# Side-chain replacements in a minibinder against a Chitinophaga DnaA-like protein

The starting design was an 88-residue, three-helix minibinder that laid its second and third helices against a mostly helical surface of its target, a DnaA-like protein from Chitinophaga.

Target: MRKKIIFPCSRYPRLSEELMTRICSALQLRIEVLISGRNSKEVACARQVICHLFCSFSDLSFGQIGTLIGRSRPAVYYNNSEAIKHLQTKDQLFVNYWLKSIRIILKSMDELPLEMFEKKQYIRCK

Starting design: PTLAERRAEAARLAVEFEAFSNLFLDAIGRYIERVTDPEEKRLARDFRADAREILGRELEEIRQSVRAIPKGYALLGFMLSNYPFFAQ

Predicted complex (target, then binder):
């Protein structure tokens, strides 16, 4: 029960691209806008959700996530920290984008054979 | 392992997995009841329906002594443990 499966994005670069494409489609955002310098509330929220989901469900480092979305390692760290805060406060826009995106994670996990996934022990944060 | 041992293990797994499936779906159901925003409620219901379908399929595979790969169990177990706003 205390093991999770994670997407092996470091071994399969097309997997991270496909996940990002599906998530952006679910959020009705173009990848070009996500990678851009634009900083509307919606785009910032999407970056936070995407950073958090790759941190939680993939084997990518902060630096590798940064390469995926055109951001620095510290920016990815910041976005993930903000995402955690929004989950705690139940920020309405964040929860909306998170629910849309987590369905993509669930469906994408279901499509792939277990043998592709890595298993990782996790400890619940207090 | 003997045929009897395989059947006993499948039965044990099915009981454990069904208990988890009920726990998870009930937790999400309680979350959905607490939500007042109609769009959030709709999105949460859609997620719950997807989870129910996957968990139900995996449970049936275990019961039939097919070597089910319980990816849904692992992923949704992580979510229940790490996203506590569902759990209450």

Binder helix 2 ran along the target from Val95 to Asp110, forming salt bridges with Arg103, Lys107 and Asp110. Helix 3 covered hydrophobic target residues, including Phe57, Trp98 and Met109. All structures and binding outcomes here were computed, not measured.

## Arg67 to Lys

Binder Arg67, on helix 3, had no lasting contact with the target. The predicted effect of lysine on binding was neutral. It kept the charge and likewise found no partner, and the starting design remained the running best.

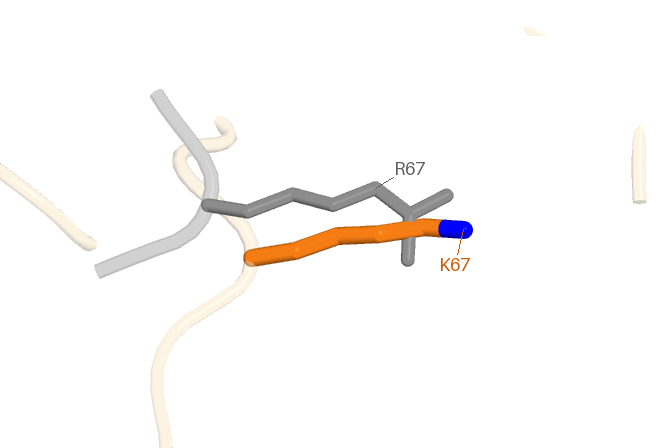
Arg67 to Lys, with the old side chain gray and the new orange; target residues, blue in other close-ups, are too distant to appear. In every panel, a dashed line is a polar contact in that particular model; only those that persist from model to model count as bonds in the text.

## Phe86 to Arg

Binder Phe86 rested against target Trp98. The modelled outcome of arginine here was a large loss of binding, and it was dropped. Arg86 made no stable contact, the binder shifted, and its Leu76 left target Leu106. Probably a charged group could not substitute for a ring on this hydrophobic surface.

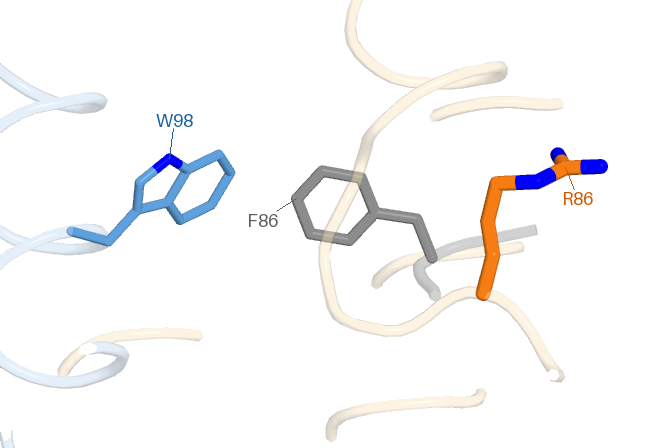
Phe86 to Arg beside target Trp98.

## Ala44 to Trp

Binder Ala44, on helix 2, only grazed target Leu99. Tryptophan seemed to do nothing for predicted binding and was not kept. It packed against target Trp98 and Leu99, but binder Phe86 lost Trp98, among other changes, so the added bulk may simply have traded contacts.

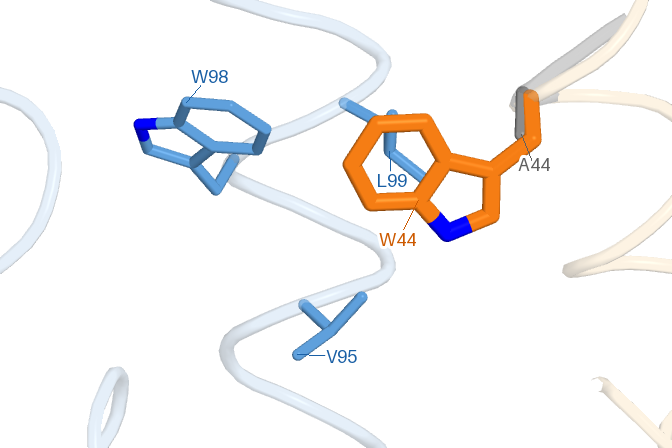
Ala44 to Trp with target Val95, Trp98 and Leu99.

## Val15 to Pro and Leu43 to Asn

Binder Val15, on helix 1, lay outside the interface, while Leu43, on helix 2, touched target Asn96, Leu99 and Lys100. With both replacements, the binder was predicted to bind more strongly, and it became the running best.

Asn43 hydrogen-bonded to target Asn96 while still touching Leu99 and Lys100, and binder Glu39 gained a salt bridge to Lys100. An amide plausibly suited this partly polar patch better than leucine. Pro15 made no steady contact, but its contribution was not separated.

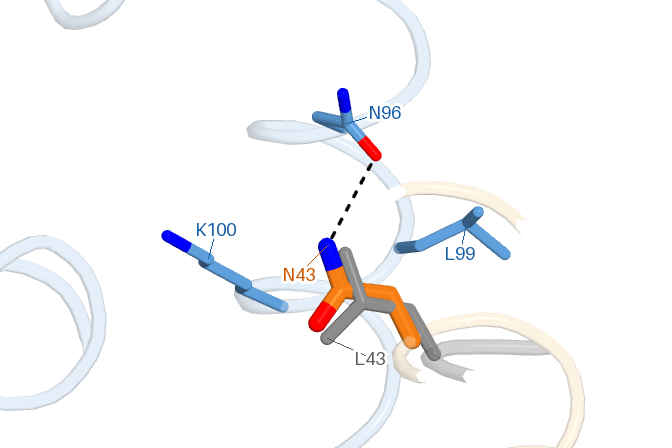
Leu43 to Asn with target Asn96, Leu99 and Lys100.

## Ile69 to Val

Binder Ile69, on helix 3, leaned on target Leu114. The computed effect of valine was neutral, and isoleucine stayed. The shorter side chain hardly reached Leu114, suggesting that this contact mattered little.

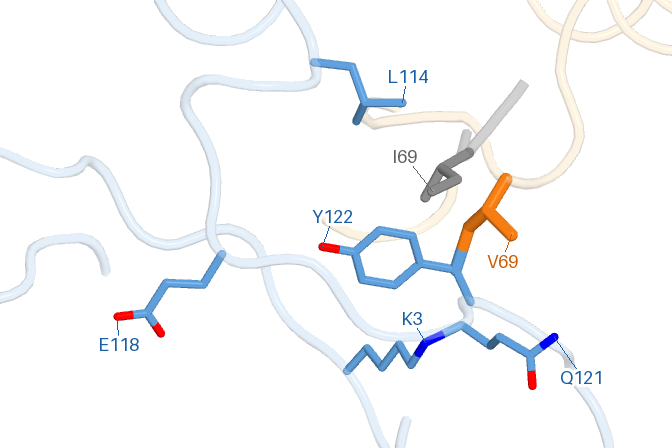
Ile69 to Val near target Leu114, Glu118 and Tyr122.

## Lys71 to Arg and Gly72 to Asp

On helix 3, binder Lys71 touched target Ile5, Met109, Leu114 and Phe117 and hydrogen-bonded to the target backbone. Its neighbour Gly72 skimmed Met109. The predicted outcome was a large loss of binding, and the pair was discarded.

Neither new residue held a contact, and the binder moved, its Phe47 losing target Leu106. Aspartate may have been too large and polar beside Met109, or arginine may have fitted the backbone site poorly.

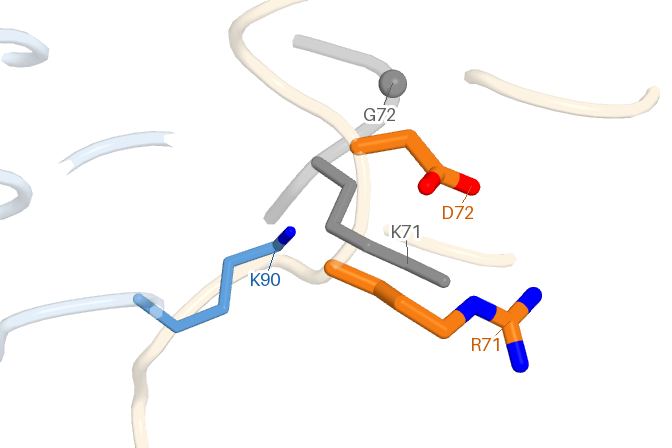
Lys71 to Arg and Gly72 to Asp with target Lys90, the earlier binder superposed on the variant's pose.

## Asn43 to Ala

Binder Asn43 hydrogen-bonded to target Asn96 and touched Leu99 and Lys100. Alanine seemed to hurt modelled binding, so asparagine stayed. Ala43 retained only Leu99, and binder Glu39 and Glu40 lost their links to Asn96, with Glu39 also losing its salt bridge. Asparagine therefore probably supported a small polar network.

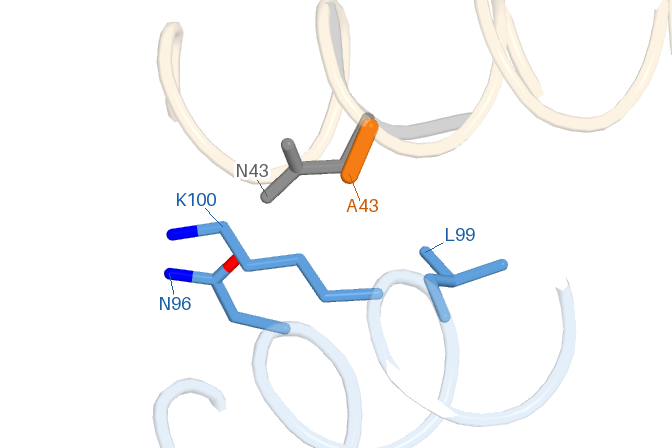
Asn43 to Ala with target Asn96, Leu99 and Lys100.

## Ala51 to Val and Tyr83 to His

Binder Ala51, on helix 2, just reached target Leu106. Tyr83, on helix 3, hydrogen-bonded to target His52 and lay against Leu87 and Trp98. So edited, the binder was expected to bind far less strongly, and the variant was dropped.

It could not be placed reliably on the target. Crowding by valine and lost tyrosine packing were both possible, but no contacts were available to decide.

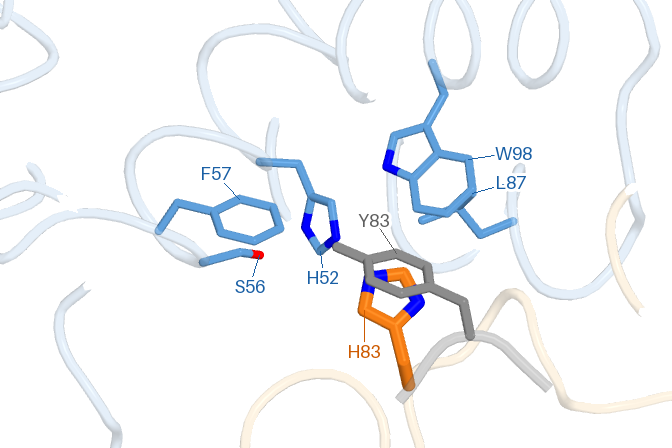
Tyr83 to His with target His52, Leu87 and Trp98.

## Asp50 to Thr and Arg57 to Lys

Along helix 2, binder Asp50 formed salt bridges with target Arg103 and Lys107, as binder Arg57 did with target Asp110. The predicted effect of the pair was neutral, and neither was kept.

Lys57 preserved its bridge. Thr50 hydrogen-bonded to target Arg103 and packed against it, Leu106 and Lys107, perhaps offsetting the lost charge pairs, including that between binder Asp46 and Arg103.

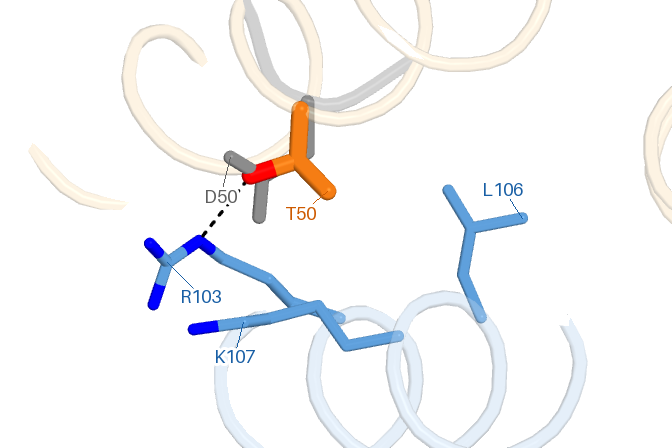
Asp50 to Thr with target Arg103, Leu106 and Lys107.

## Asn82 to Leu

Binder Asn82, on helix 3, had no steady partner on the target. The computed outcome of leucine was a gain in binding, and this variant became the running best.

Leu82 packed against target Phe57, Trp98 and Ile102, probably burying hydrophobic surface that suited an amide poorly. The binder also settled differently: its Pro70 met target Phe117, and its Glu58 no longer sat near the like-charged target Asp110, which may have helped.

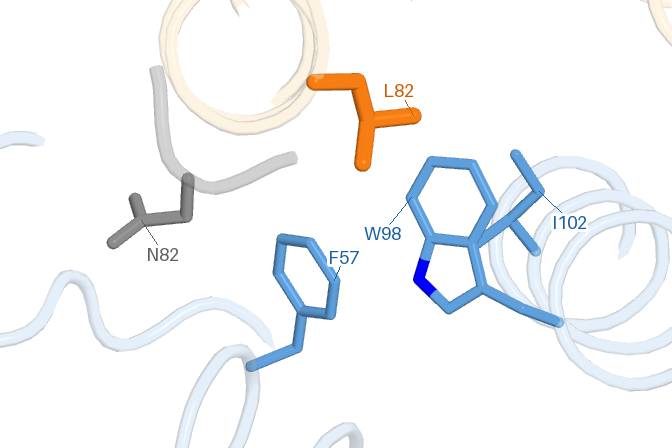
Asn82 to Leu with target Phe57, Trp98 and Ile102, the earlier binder superposed on the variant's pose.

## Glu39 to Asp and Phe78 to Leu

Binder Glu39 touched target Asn96 and paired with Lys100, while binder Phe78 now lay among target Ile6, Phe57, Ile105, Leu106 and Met109. The replacements seemed to do nothing to predicted binding and were not adopted.

Asp39 scarcely reached Asn96, though binder Asp37 gained a hydrogen bond there. Leu78 retained Phe57, Leu106 and Met109, so a smaller hydrophobe apparently sufficed.

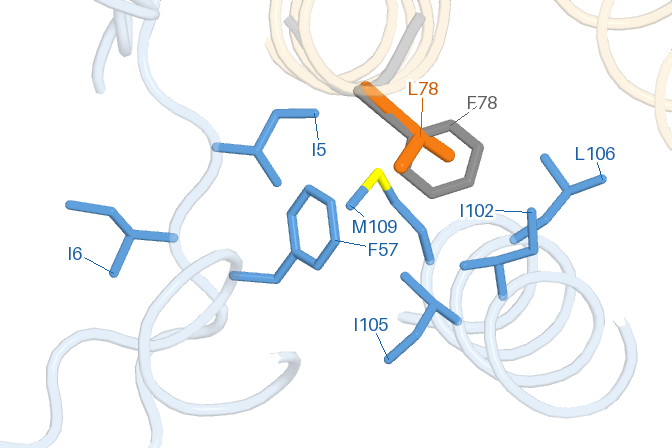
Phe78 to Leu with target Ile6, Phe57, Ile105, Leu106 and Met109.

## Lys71 to Ala and Tyr73 to Arg

Binder Lys71 now made a salt bridge and a backbone hydrogen bond with target Asp110 and touched Leu114 and Phe117. Binder Tyr73 brushed target Tyr122. This variant was predicted to bind about as strongly, leaving the running best unchanged.

Neither new residue held a contact. Lysine thus looked dispensable, which cast suspicion on Asp72 in the earlier pair, although that variant began from a different pose.

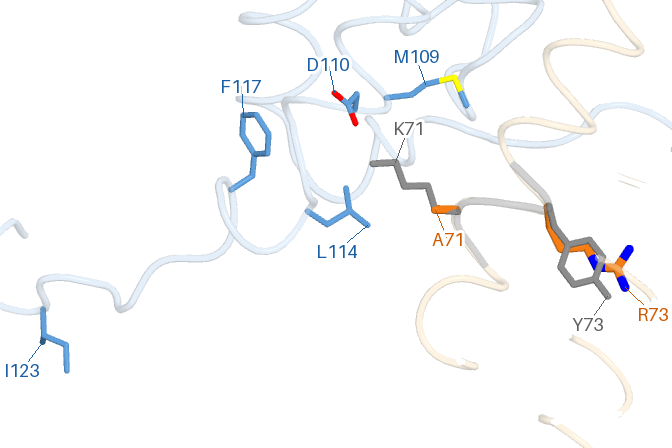
Lys71 to Ala and Tyr73 to Arg with target Asp110, Leu114 and Phe117.

## Glu40 to His and Arg67 to His

Binder Glu40, early in helix 2, lay against target Val95 and made a backbone hydrogen bond to Asn96. Binder Arg67 now grazed target Leu114. The modelled effect was strongly negative, and the pair was discarded.

No dependable binding arrangement emerged. Position 40 was the likelier cause, being more engaged with the target, but neither histidine was tested alone.

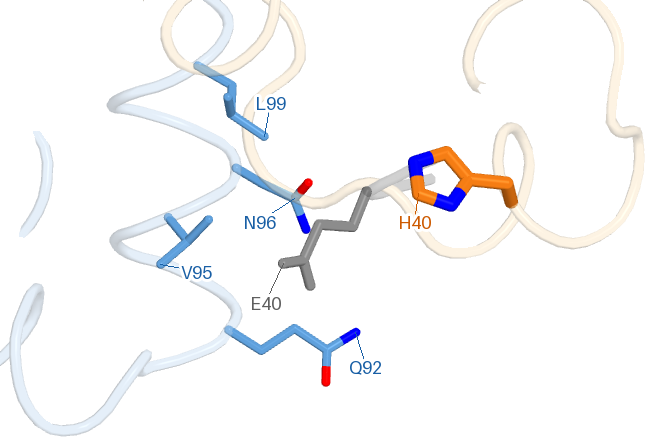
Glu40 to His with target Gln92, Val95 and Asn96, the variant superposed on the earlier pose.

## Pro70 to Gly and Phe78 to Lys

Binder Pro70 rested on target Phe117 and Tyr122, and binder Phe78 occupied the hydrophobic patch around target Phe57 and Leu106. The predicted outcome was a loss of binding, so neither replacement was kept.

The binder shifted, leaving Gly70 only brushing target Leu114. Lys78 hydrogen-bonded to the backbone of target Ile5 and retained Phe57 and Met109, but lost Ile6, Ile105 and Leu106. Since leucine had been tolerated, charge was a plausible problem, though glycine may also have loosened helix 3.

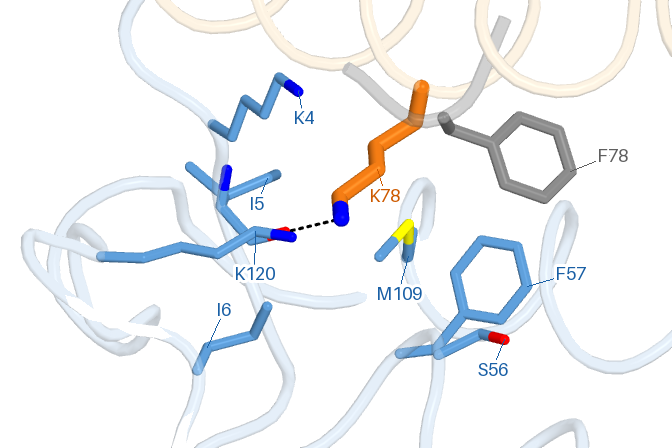
Phe78 to Lys with target Ile5, Phe57 and Met109.

## Glu40 to Gly and Leu75 to Val

Binder Glu40 contacted target Val95 and Asn96, and binder Leu75, on helix 3, touched target Met109. The change seemed to hurt predicted binding badly and was dropped.

The variant's position on the target was too uncertain to read contacts. Both replacements shortened side chains and introduced poorer helix formers, so either could have been responsible.

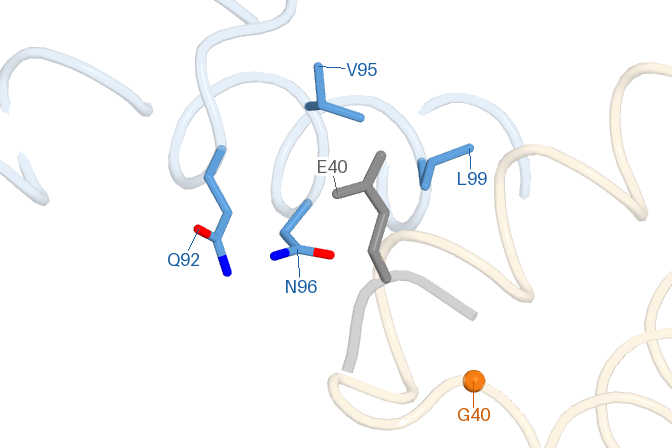
Glu40 to Gly with target Gln92, Val95 and Asn96, the variant superposed on the earlier pose.

## Glu40 to Lys and Phe85 to Tyr

Binder Glu40 sat on target Val95, which binder Phe85 also touched along with target Leu87, Lys90 and Trp98. With these replacements, the binder was expected to bind about as strongly, and the running best stood.

Lys40 preserved the Val95 and Asn96 contacts and added target Gln92 and the Lys90 backbone. Tyr85 kept its packing except against Lys90. A long, helix-friendly side chain at position 40 may have mattered more than its charge.

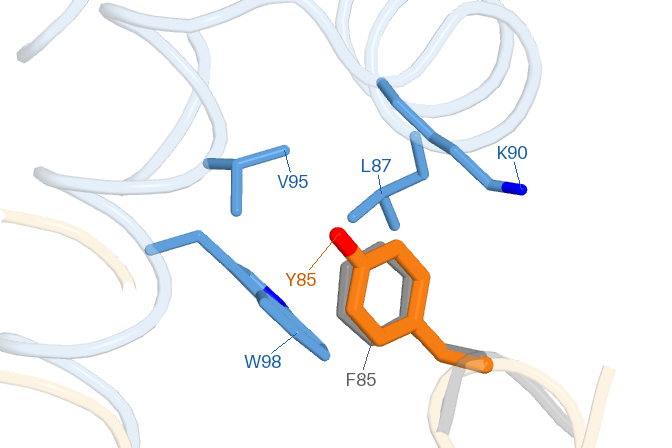
Phe85 to Tyr with target Leu87, Lys90, Val95 and Trp98.

## Asp46 to Glu

Binder Asp46, on helix 2, lay against target Arg103 in a salt bridge. The computed effect of glutamate was neutral, and aspartate stayed. Glu46 made the same contacts, presumably because the flexible arginine accommodated the extra length.

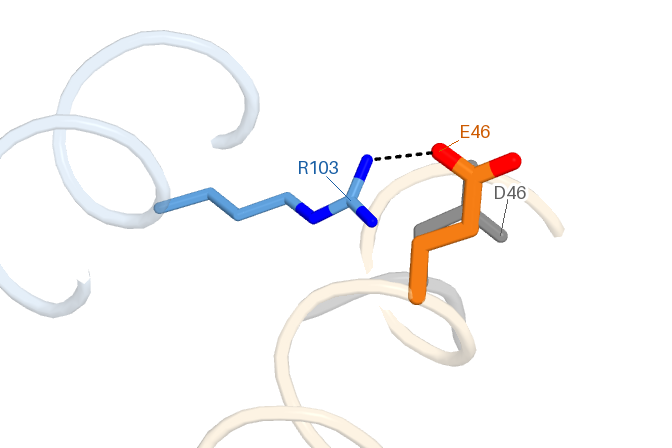
Asp46 to Glu beside target Arg103.

## The final design and the target's preferences

The overall best design carried Val15 to Pro, Leu43 to Asn and Asn82 to Leu. It was predicted to bind far better than the start, with a confidently modelled interface.

Final design: PTLAERRAEAARLAPEFEAFSNLFLDAIGRYIERVTDPEEKRNARDFRADAREILGRELEEIRQSVRAIPKGYALLGFMLSLYPFFAQ

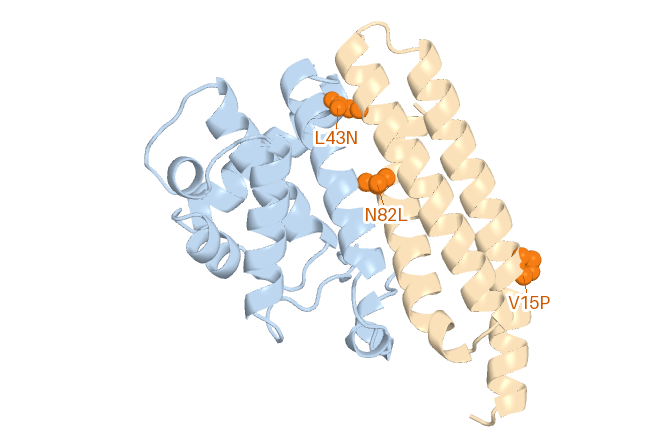
The final complex, with the target pale blue, the binder pale orange and side chains that differ from the start as orange spheres.

The predictions favored a hydrophobic face on binder helix 3: leucine at 82 against target Phe57, Trp98 and Ile102, phenylalanine at 86, an aromatic ring at 85, and phenylalanine or leucine at 78. On helix 2, they favored asparagine at 43 to hydrogen-bond with target Asn96, and a long side chain at 40. Binder Phe47 and Ile54 covered target Leu106 but were never varied. Binder positions 46, 50 and 57 faced target Arg103, Lys107 and Asp110 and accepted complementary charges or, at 50, a hydrogen-bonding threonine.

The predictions argued against arginine at binder position 86 and alanine at 43. Less certainly, because these came in pairs, they disfavored charge at 72 or 78 and glycine or histidine at 40.